The target was the hydrogenase maturation factor HypA, from an unclassified Spirochaetota bacterium: MMRVFQPDRQFTEFTMHELSLAMSVREIVEDAAKQNGAKKVNEVNIIVGEFSSVSSDALEFAMDVAKKGSVFEEAKINIKTTKTILLCSQCNQETAMKDYIFKCGACESASVKIVSGDRMYVDSIDIEN

The starting binder was an antibody Fv: VH: EVQLVESGGGLVQPGGSLRLSCVASGFTFSKNEMNWVRQAPGKGLEWLSYINRPGNRIYYADSVKGRFTISRDNAKNSMYLQMNSLRAEDTAVYYCVRNLNGYPSSKSKEKENSWGQGTLVTVSS VL: DIVMTQSPLSLPVTPGEPASISCRSSQSLQIMEFNFLDWYLQKPGQSPQLLIYLASNRASGVPDRFSGSGSGTDFTLKISRVEAEDVGVYYCMQSFDPPTFGQGTRLEIK

Modelled complex:
Amino acid sequence: MMRVFQPDRQFTEFTMHELSLAMSVREIVEDAAKQNGAKKVNEVNIIVGEFSSVSSDALEFAMDVAKKGSVFEEAKINIKTTKTILLCSQCNQETAMKDYIFKCGACESASVKIVSGDRMYVDSIDIEN
Amino acid sequence: EVQLVESGGGLVQPGGSLRLSCVASGFTFSKNEMNWVRQAPGKGLEWLSYINRPGNRIYYADSVKGRFTISRDNAKNSMYLQMNSLRAEDTAVYYCVRNLNGYPSSKSKEKENSWGQGTLVTVSS
Amino acid sequence: DIVMTQSPLSLPVTPGEPASISCRSSQSLQIMEFNFLDWYLQKPGQSPQLLIYLASNRASGVPDRFSGSGSGTDFTLKISRVEAEDVGVYYCMQSFDPPTFGQGTRLEIK
């Protein structure tokens, strides 16, 4: 890994958020490849929830940077965006959030909470031994 | 055709409060990160605050932290700056700015930056 | 905070001649191959507009007489042939951390 930052000194989570996450993904992928005896990683599959703090466009850019010099340098990076699901306490329906608007899609009540689609994670990798 | 229109500026006494608004049109507001930047008369530019697309990552410059609050309402294509405990040094033109920081769009390969025309806040006795 | 220092602060230019503006940062803005440095122009009576992002990329609609270069802590904006419409104040900005701007360079036609 290139020495680019001291995270506690010059890094704010402000601009570098997705690059810092991409470097963490790199560690996860390299560890998983090592544990499975992989010689090459062909695909890295990442899930990004709509209400995560992660921009999928920015992460795509950052992952193209982070894969250089890694076991997955030539891998296809697949980033799938998932819908954020809201549970309405008034009508008990689960509906997908639209445009970051916190209202039930069924009854338009604002009495909703997030039940899924607020995380980012590495879903899987496709390897060769 | 991208437009950002600030409003809510005016004359206020020290210690007072103002709420600035920024209304967006000509693009999908909810897919854009937003910022407030100010410029004191005859001076340079100062970044004040950032809010991400869903509104769950927010940052402030030290000069305004604790006094100013950024928020957004994606249903109304609007961003706000609540300014409390105003001081003379807060006198400035306040700009609403789309995508000040960050990376180029992976789709367009361009940085989609836009600024409003600004709204003047004057803090004076 | 990362301090951005521009020179010169005032730049009188004869129309048709080249111009060059320097920007230095108090710490490196480079991460791998990327340099998190943007250039803005504020024309008289207008809000700022983006000219260059990531040190060397021209924003959409910016004439090719504008070019950016540099890496690490030292950056340059060049105008190959100054036109009357280029007058205004030029700001560099680091986009690496909470953004900070240089002091501005006032370009004027002499």
């Amino acid at each position: 890994m290139m020495r680019v930052f001291q995270p506690d000194r010059q890094f704010t989570e402000f601009t570098m958020h997705e690059l810092s996450l991409a470097m963490s993904v790199r560690e996860i992928v390299e560890d998983a490849a090592k544990q499975n005896g992989a010689k090459k990683v062909n695909e890295v599959n990442i899930i990004v929830g709509e209400f995560s703090s992660v921009s999928s466009d920015a992460l795509e850019f950052a992952m193209d940077v982070a894969k250089k010099g890694s076991v997955f340098e030539e891998a296809k990076i697949n980033i799938k965006t998932t819908k954020t699901i809201l549970l309405c306490s008034q009508c008990n329906q689960e509906t997908a959030m639209k445009d970051y608007i916190f209202k039930c899609g069924a009854c338009e009540s604002a009495s909703v909470k997030i039940v899924s689609g607020d995380r980012m994670y590495v879903d899987s990798i496709d390897i060769e031994n | 055709e991208v437009q950002l229109v600030e409003s809510g500026g005016g004359l206020v006494q020290p210690g007072g409060s103002l709420r600035l608004s920024c209304v967006a049109s000509g693009f999908t507001f909810s897919k854009n990160e937003m910022n407030w930047v100010r410029q004191a008369p005859g001076k340079g530019l100062e970044w004040l605050s950032y809010i991400n697309r869903p509104g769950n990552r927010i940052y402030y410059a030290d000069s305004v932290k604790g006094r100013f609050t950024i928020s957004r309402d994606n249903a109304k294509n609007s961003m706000y700056l609540q300014m409390n405990s105003l001081r003379a040094e807060d006198t400035a033109v306040y700009y609403c700015v789309r995508n000040l920081n960050g990376y180029p769009s992976s789709k367009s390969k361009e940085k989609e930056n836009s600024w409003g025309q600004g709204t003047l806040v004057t803090v004076s006795s | 905070d990362i301090v951005m220092t521009q020179s010169p602060l005032s730049l009188p230019v004869t129309p048709g001649e080249p111009a060059s503006i320097s920007c230095r940062s108090s710490q490196s803005l480079q991460i791998m191959e990327f340099n998190f440095l943007d250039w803005y122009l504020q024309k008289p009576g207008q809000s700022p507009q983006l000219l260059i992002y990531l040190a060397s990329n021209r924003a959409s609609g910016v004439p090719d007489r504008f070019s950016g270069s540099g890496s690490g802590t030292d950056f340059t904006l060049k105008i190959s042939r100054v036109e009357a419409e280029d007058v205004g104040v030029y700001y560099c900005m680091q986009s690496f951390d909470p953004p900070t701007f240089g002091q501005g360079t006032r370009l004027e036609i002499k």

Binder residues carry H: or L: for the heavy or light chain, numbered sequentially along each, and unprefixed residues belong to the target. All structures and binding effects here were computed, not measured.

The site spanned helical stretches around Phe14 and Phe61, plus loops bearing Phe51 and Tyr100. The heavy chain's CDR-H2 reached Phe14 and those loops, CDR-H3 lay against Ala58 and Phe61, and the light chain's CDR-L1 covered Met16, Leu19 and Val65. The starting design served as the first lead.

Round 1 tried H:R57Y/L:D97I. H:Arg57 had touched His17 and Ser53 and hydrogen-bonded to the Phe14 backbone, while L:Asp97 bonded to the Thr12 backbone. Once the pair was introduced, the Fv became a far weaker predicted binder. It could not be docked reliably, leaving the cause unclear.

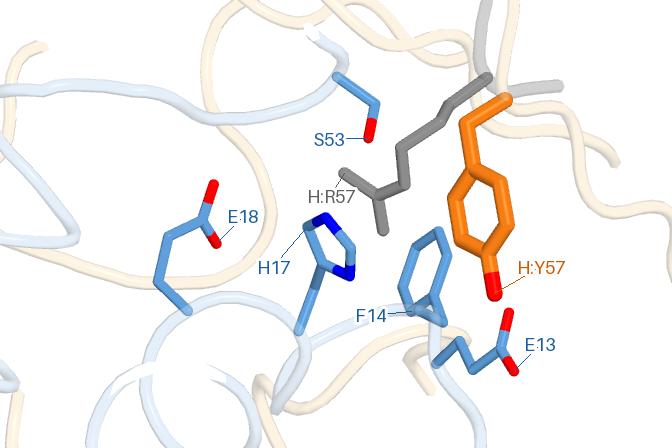
H:R57Y, overlaid on the earlier pose near Phe14, His17 and Ser53, with the old side chain gray, the new one orange and the target blue. The close-ups each come from a single predicted structure, whose polar contacts are dashed; some don't hold up in repeat predictions, and the text doesn't count them.

Round 2 made H:N52R/H:N56V in CDR-H2. H:Asn52 had grazed Ser53, and H:Asn56 had hydrogen-bonded to the Phe51 backbone. Carrying both, the Fv was predicted to bind worse than the current lead. Its placement was again uncertain, though valine's side chain could not have supplied that bond.

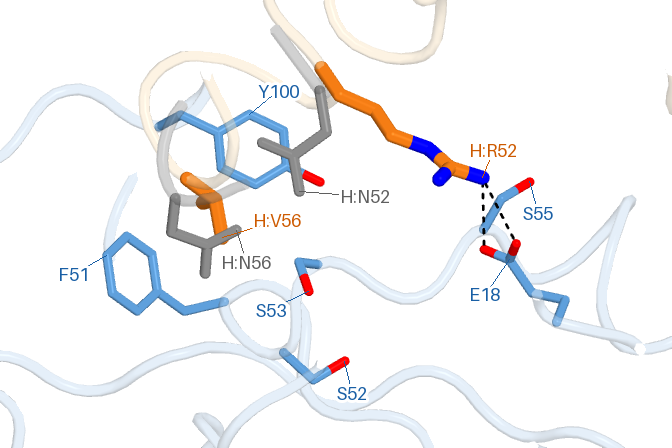
H:N52R and H:N56V near Phe51, Ser52 and Ser53.

Round 3 returned to the residues that bonded the Phe14 and Thr12 backbones, with H:R57T/L:D97E. With these made, binding would probably have been about the same. The pose shifted, threonine rested on Phe14, glutamate brushed Met16 and His17, and H:Arg53 lost its salt bridge to Asp57. Apparently neither original hydrogen bond was essential.

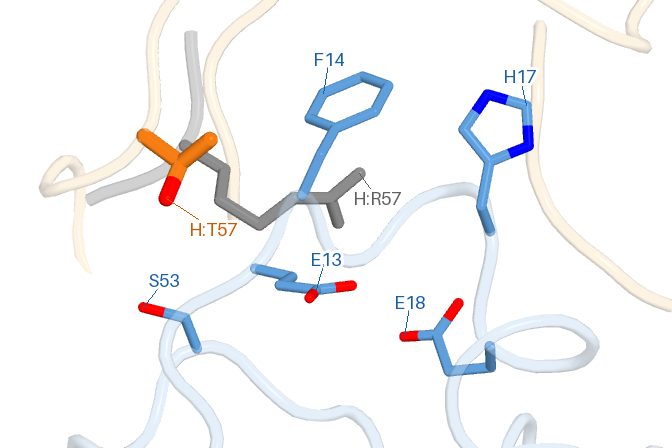
H:R57T near Phe14, His17 and Ser53.

In round 4, L:E33Q removed the charge from a CDR-L1 salt bridge with Lys68. The predicted consequence was that binding held. Glutamine only skimmed Val65 and Lys68, suggesting that the ion pair had been worth little, as is common where water competes.

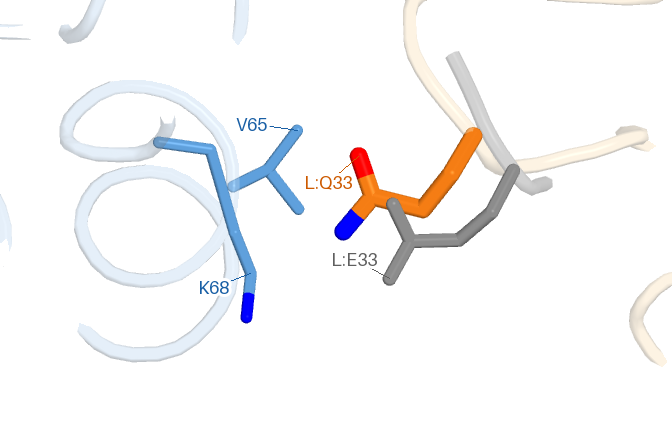
L:E33Q beside Val65 and Lys68.

Round 5's H:P54A replaced a CDR-H2 proline nestled against Phe51 and Tyr100. With alanine present, the modelled hold on the target stayed much the same. Both aromatic contacts survived, although the H:Arg53 bridge to Asp57 did not. A small nonpolar group seemed sufficient here.

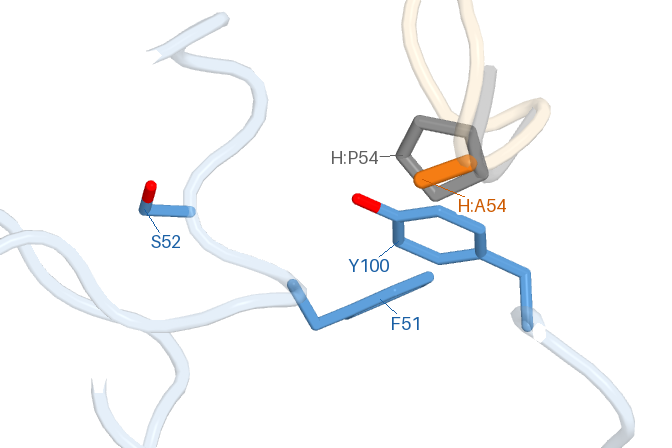
H:P54A beside Phe51 and Tyr100.

Round 6 combined H:R57K/H:S106G, changing the arginine by Phe14 and His17 and a CDR-H3 serine hydrogen-bonded to Glu60. Owing to the pair, the modelled complex weakened. In a shifted pose, both new residues made only glancing contacts, and the H:Arg53 bridge disappeared. Losing polar contacts at several places may have added up.

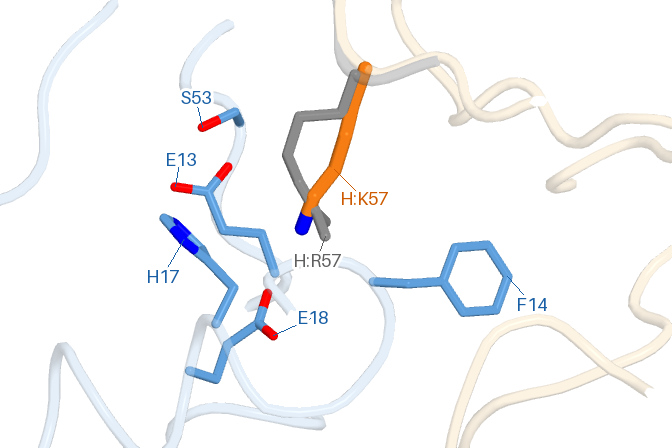
H:R57K near Phe14, His17 and Ser53.

Round 7 tested H:E112Y/L:E33D. H:Glu112, in CDR-H3, had no lasting target contact, while L:Glu33 paired with Lys68. Once these were introduced, predicted binding was neither tighter nor weaker. The tyrosine found no partner, the shorter aspartate hardly reached Lys68, and L:Phe36 left Met16. Again the Lys68 bridge looked dispensable.

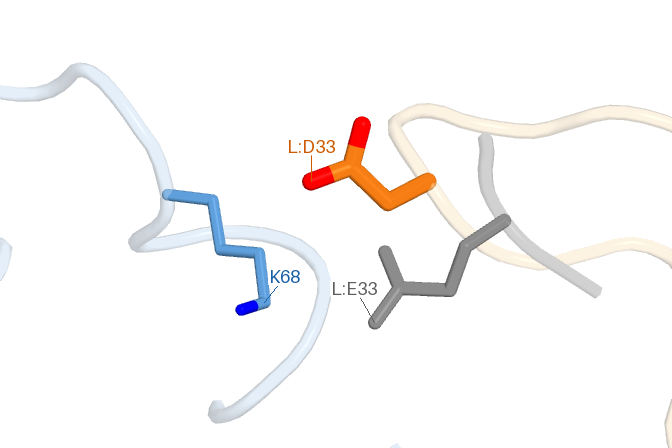
L:E33D beside Lys68.

Round 8 brought H:P54S/L:F96M, replacing the proline against Phe51 and Tyr100 and a CDR-L3 phenylalanine that brushed Thr15 and Met16. Carrying these, the Fv was expected to bind worse than the current lead. Serine kept the aromatic neighbours, but methionine made no stable contact. The H:Arg53 bridge broke too, though that had been harmless with alanine. A polar hydroxyl beside the rings or the loss of phenylalanine could have been responsible.

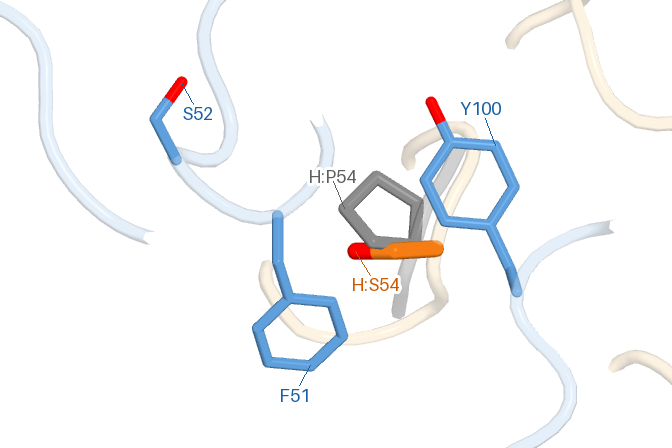
H:P54S beside Phe51 and Tyr100.

In round 9, L:I31F enlarged a CDR-L1 residue lying on Met16 and Leu19. This would probably have left binding unchanged. The ring kept both neighbours and also reached Met23, so the greasy patch seemed to accept extra bulk without rewarding it.

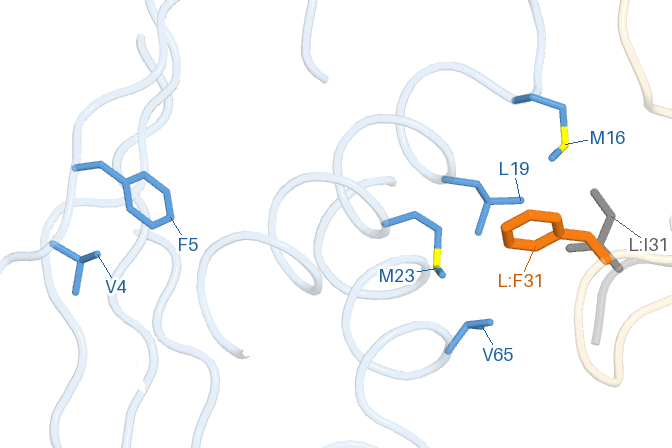
L:I31F among Met16, Leu19 and Met23.

Round 10 tried H:S105G/L:I31L. H:Ser105, in CDR-H3, had no persistent contact, and L:Ile31 sat on Met16 and Leu19. The computed consequence was improved binding, and this became the current lead.

The Fv shifted, placing leucine against Phe11, Phe61 and Val65 and glycine just within reach of Asp57. L:Phe36 met Phe61, L:Phe96 met Phe11, and H:Tyr59 hydrogen-bonded to the Glu13 backbone. Hydrogen bonds from H:Arg53 to Ser55, H:Tyr103 to Leu19 and H:Ser106 to Glu60 were lost. Better hydrophobic packing plausibly outweighed them, with glycine perhaps letting the loop adjust, but neither substitution was tested alone.

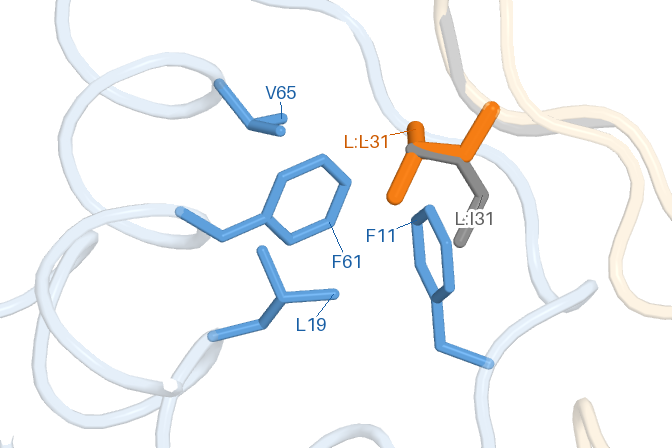
L:I31L among Phe11, Phe61 and Val65, with the old binder overlaid on the new pose.

Round 11 added H:R57L. In the new pose, the arginine had touched His17 and Ser53 and formed a salt bridge with Glu18. With leucine present, the predicted hold tightened, and this design became the current lead. Leucine kept only His17, and L:Asp97 let go of Thr12, so the contacts did not explain the gain. A compact nonpolar side chain may have been cheaper to settle against His17 than a long, charged one. The earlier substitutions here had come in pairs and in another lead, making comparison difficult.

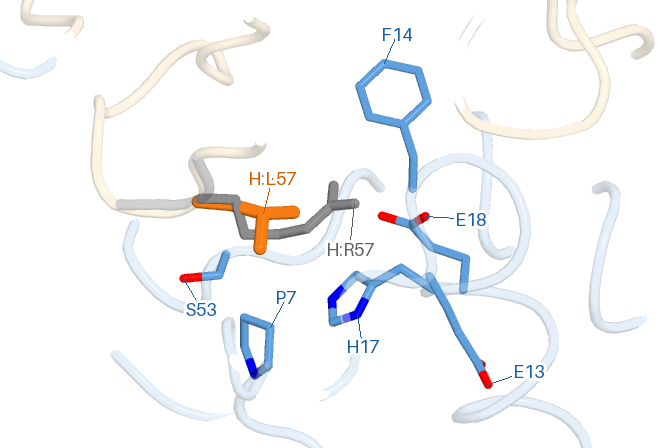
H:R57L near His17, Glu18 and Ser53.

Round 12 made H:Y50V/L:F96L. H:Tyr50, in CDR-H2, had leaned on Phe14, while L:Phe96 touched Met16 and bonded through its backbone to Thr15. Owing to these changes, the modelled complex weakened sharply. Valine only grazed Met16, and leucine's backbone bonded to His17 instead. H:Ser106 regained Glu60, but that probably could not make up for the lost aromatic packing.

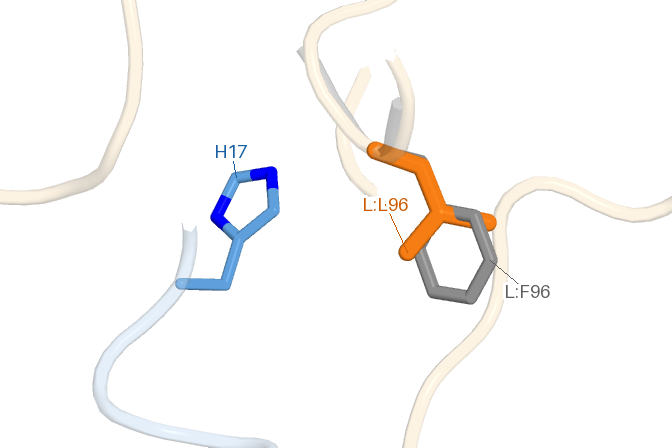
L:F96L near His17, with the old binder overlaid on the new pose.

In round 13, L:P99W replaced a CDR-L3 proline that lightly touched Phe14. Once tryptophan was introduced, the Fv became a much weaker predicted binder. It docked differently, with the new ring making no steady target contact. The added bulk, or the loss of proline's rigidity, may have distorted the loop.

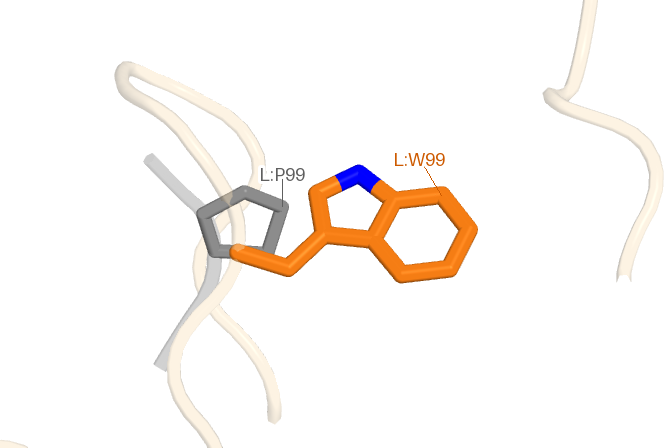
L:P99W, with the old binder overlaid on the new pose and no target residue close enough to draw.

Round 14 tested H:G105D, at a glycine then just brushing Glu60. Carrying it, the Fv was predicted to bind far worse than the current lead. The aspartate sat close to Asp57, and L:Phe36 lost Phe61, although L:Asp97 gained a salt bridge with Arg9. Repulsion between like charges was the likely cause, since uncharged serine and glycine had both been tolerated.

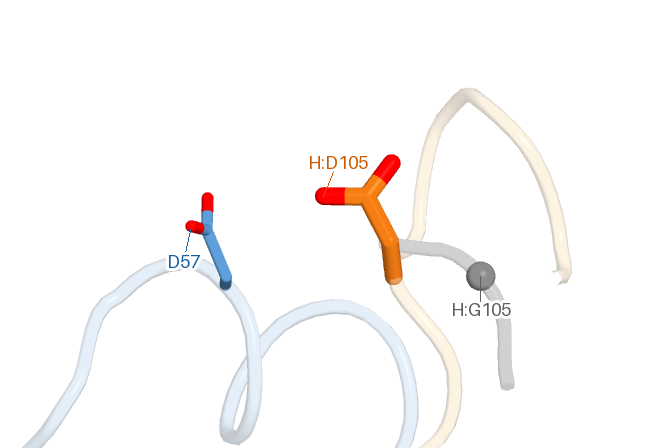
H:G105D beside Asp57.

Round 15 paired H:N56R/H:I58V. H:Asn56 had touched Phe51 and Ser53 and bonded to the Phe51 backbone, while H:Ile58 had no regular contact. These changes would probably have compromised binding. Arginine kept the backbone bond, added one to Asp118 and swapped Ser53 for Ser52, while valine stayed clear of the target. The contacts gave no obvious reason for the decline.

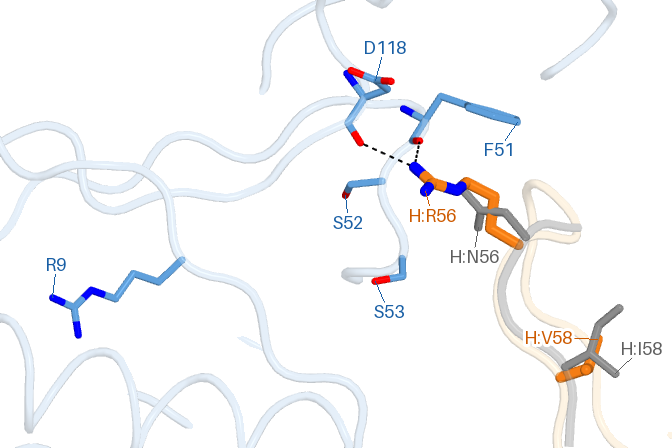
H:N56R and H:I58V, with Phe51, Ser52, Ser53 and Asp118.

Round 16's L:D97T changed a CDR-L3 residue whose backbone hydrogen-bonded to Thr15. The predicted consequence was that binding held. Threonine retained only a faint contact with Thr15, suggesting that neither the charge nor that bond mattered much.

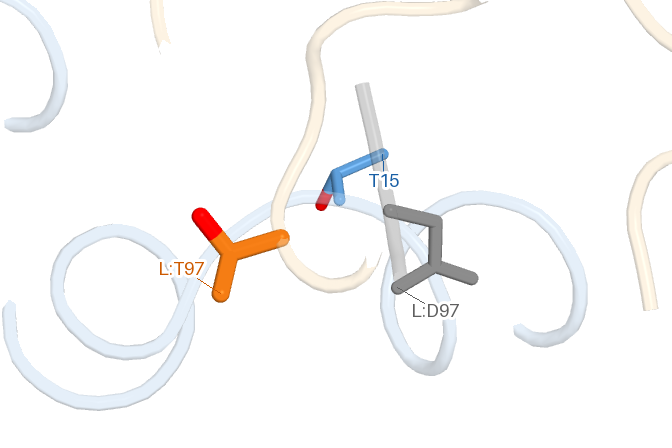
L:D97T near Thr15, with the old binder overlaid on the new pose.

Round 17 tried H:Y50E/H:Y103N, replacing the tyrosines that rested on Phe14 and Ala58, respectively. With both changes present, the modelled hold loosened greatly. Glutamate found no stable partner, while asparagine hydrogen-bonded to Glu18. The pose slid, taking L:Leu31 from Phe61 and Val65 to Leu19 and pulling L:Phe36 off Phe61. L:Phe34 picked up Val65 and L:Glu33 paired with Lys68, but these gains seemed a poor exchange for the lost packing.

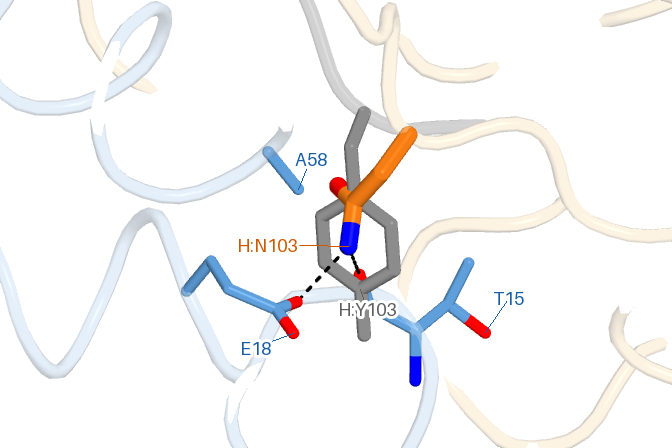
H:Y103N near Thr15, Glu18 and Ala58, with the old binder overlaid on the new pose.

The best design overall came from round 11 and carried H:R57L/H:S105G/L:I31L: VH: EVQLVESGGGLVQPGGSLRLSCVASGFTFSKNEMNWVRQAPGKGLEWLSYINRPGNLIYYADSVKGRFTISRDNAKNSMYLQMNSLRAEDTAVYYCVRNLNGYPGSKSKEKENSWGQGTLVTVSS VL: DIVMTQSPLSLPVTPGEPASISCRSSQSLQLMEFNFLDWYLQKPGQSPQLLIYLASNRASGVPDRFSGSGSGTDFTLKISRVEAEDVGVYYCMQSFDPPTFGQGTRLEIK

It was predicted to bind far better than the start, with moderate confidence in the modelled interface.

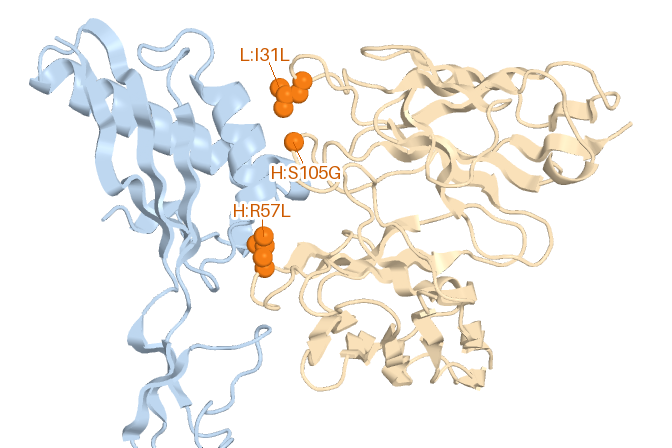
The final complex, with the target pale blue, the binder pale orange and the side chains that differ from the start as orange spheres.

The predictions favored nonpolar cover on the target's helices. Phe61 was surrounded by L:Leu31, L:Phe34, L:Phe36 and H:Pro104, with L:Leu31 and L:Met32 on Val65 and H:Leu57 on His17. They also favored keeping the aromatics H:Tyr50 on Phe14, H:Tyr103 on Ala58 and L:Phe96 on Met16, although these were only changed in pairs. At the loops, proline or alanine at H:54 suited Phe51 and Tyr100, and asparagine at H:56, bonded to the Phe51 backbone, remained the safest choice.

Salt bridges to Lys68, Asp57 and Glu18 each appeared expendable. The predictions favored a small, uncharged residue at H:105, and argued against putting an acid there beside Asp57, replacing L:Pro99 with something as bulky as tryptophan, or trading the interface's aromatic rings for smaller or polar side chains.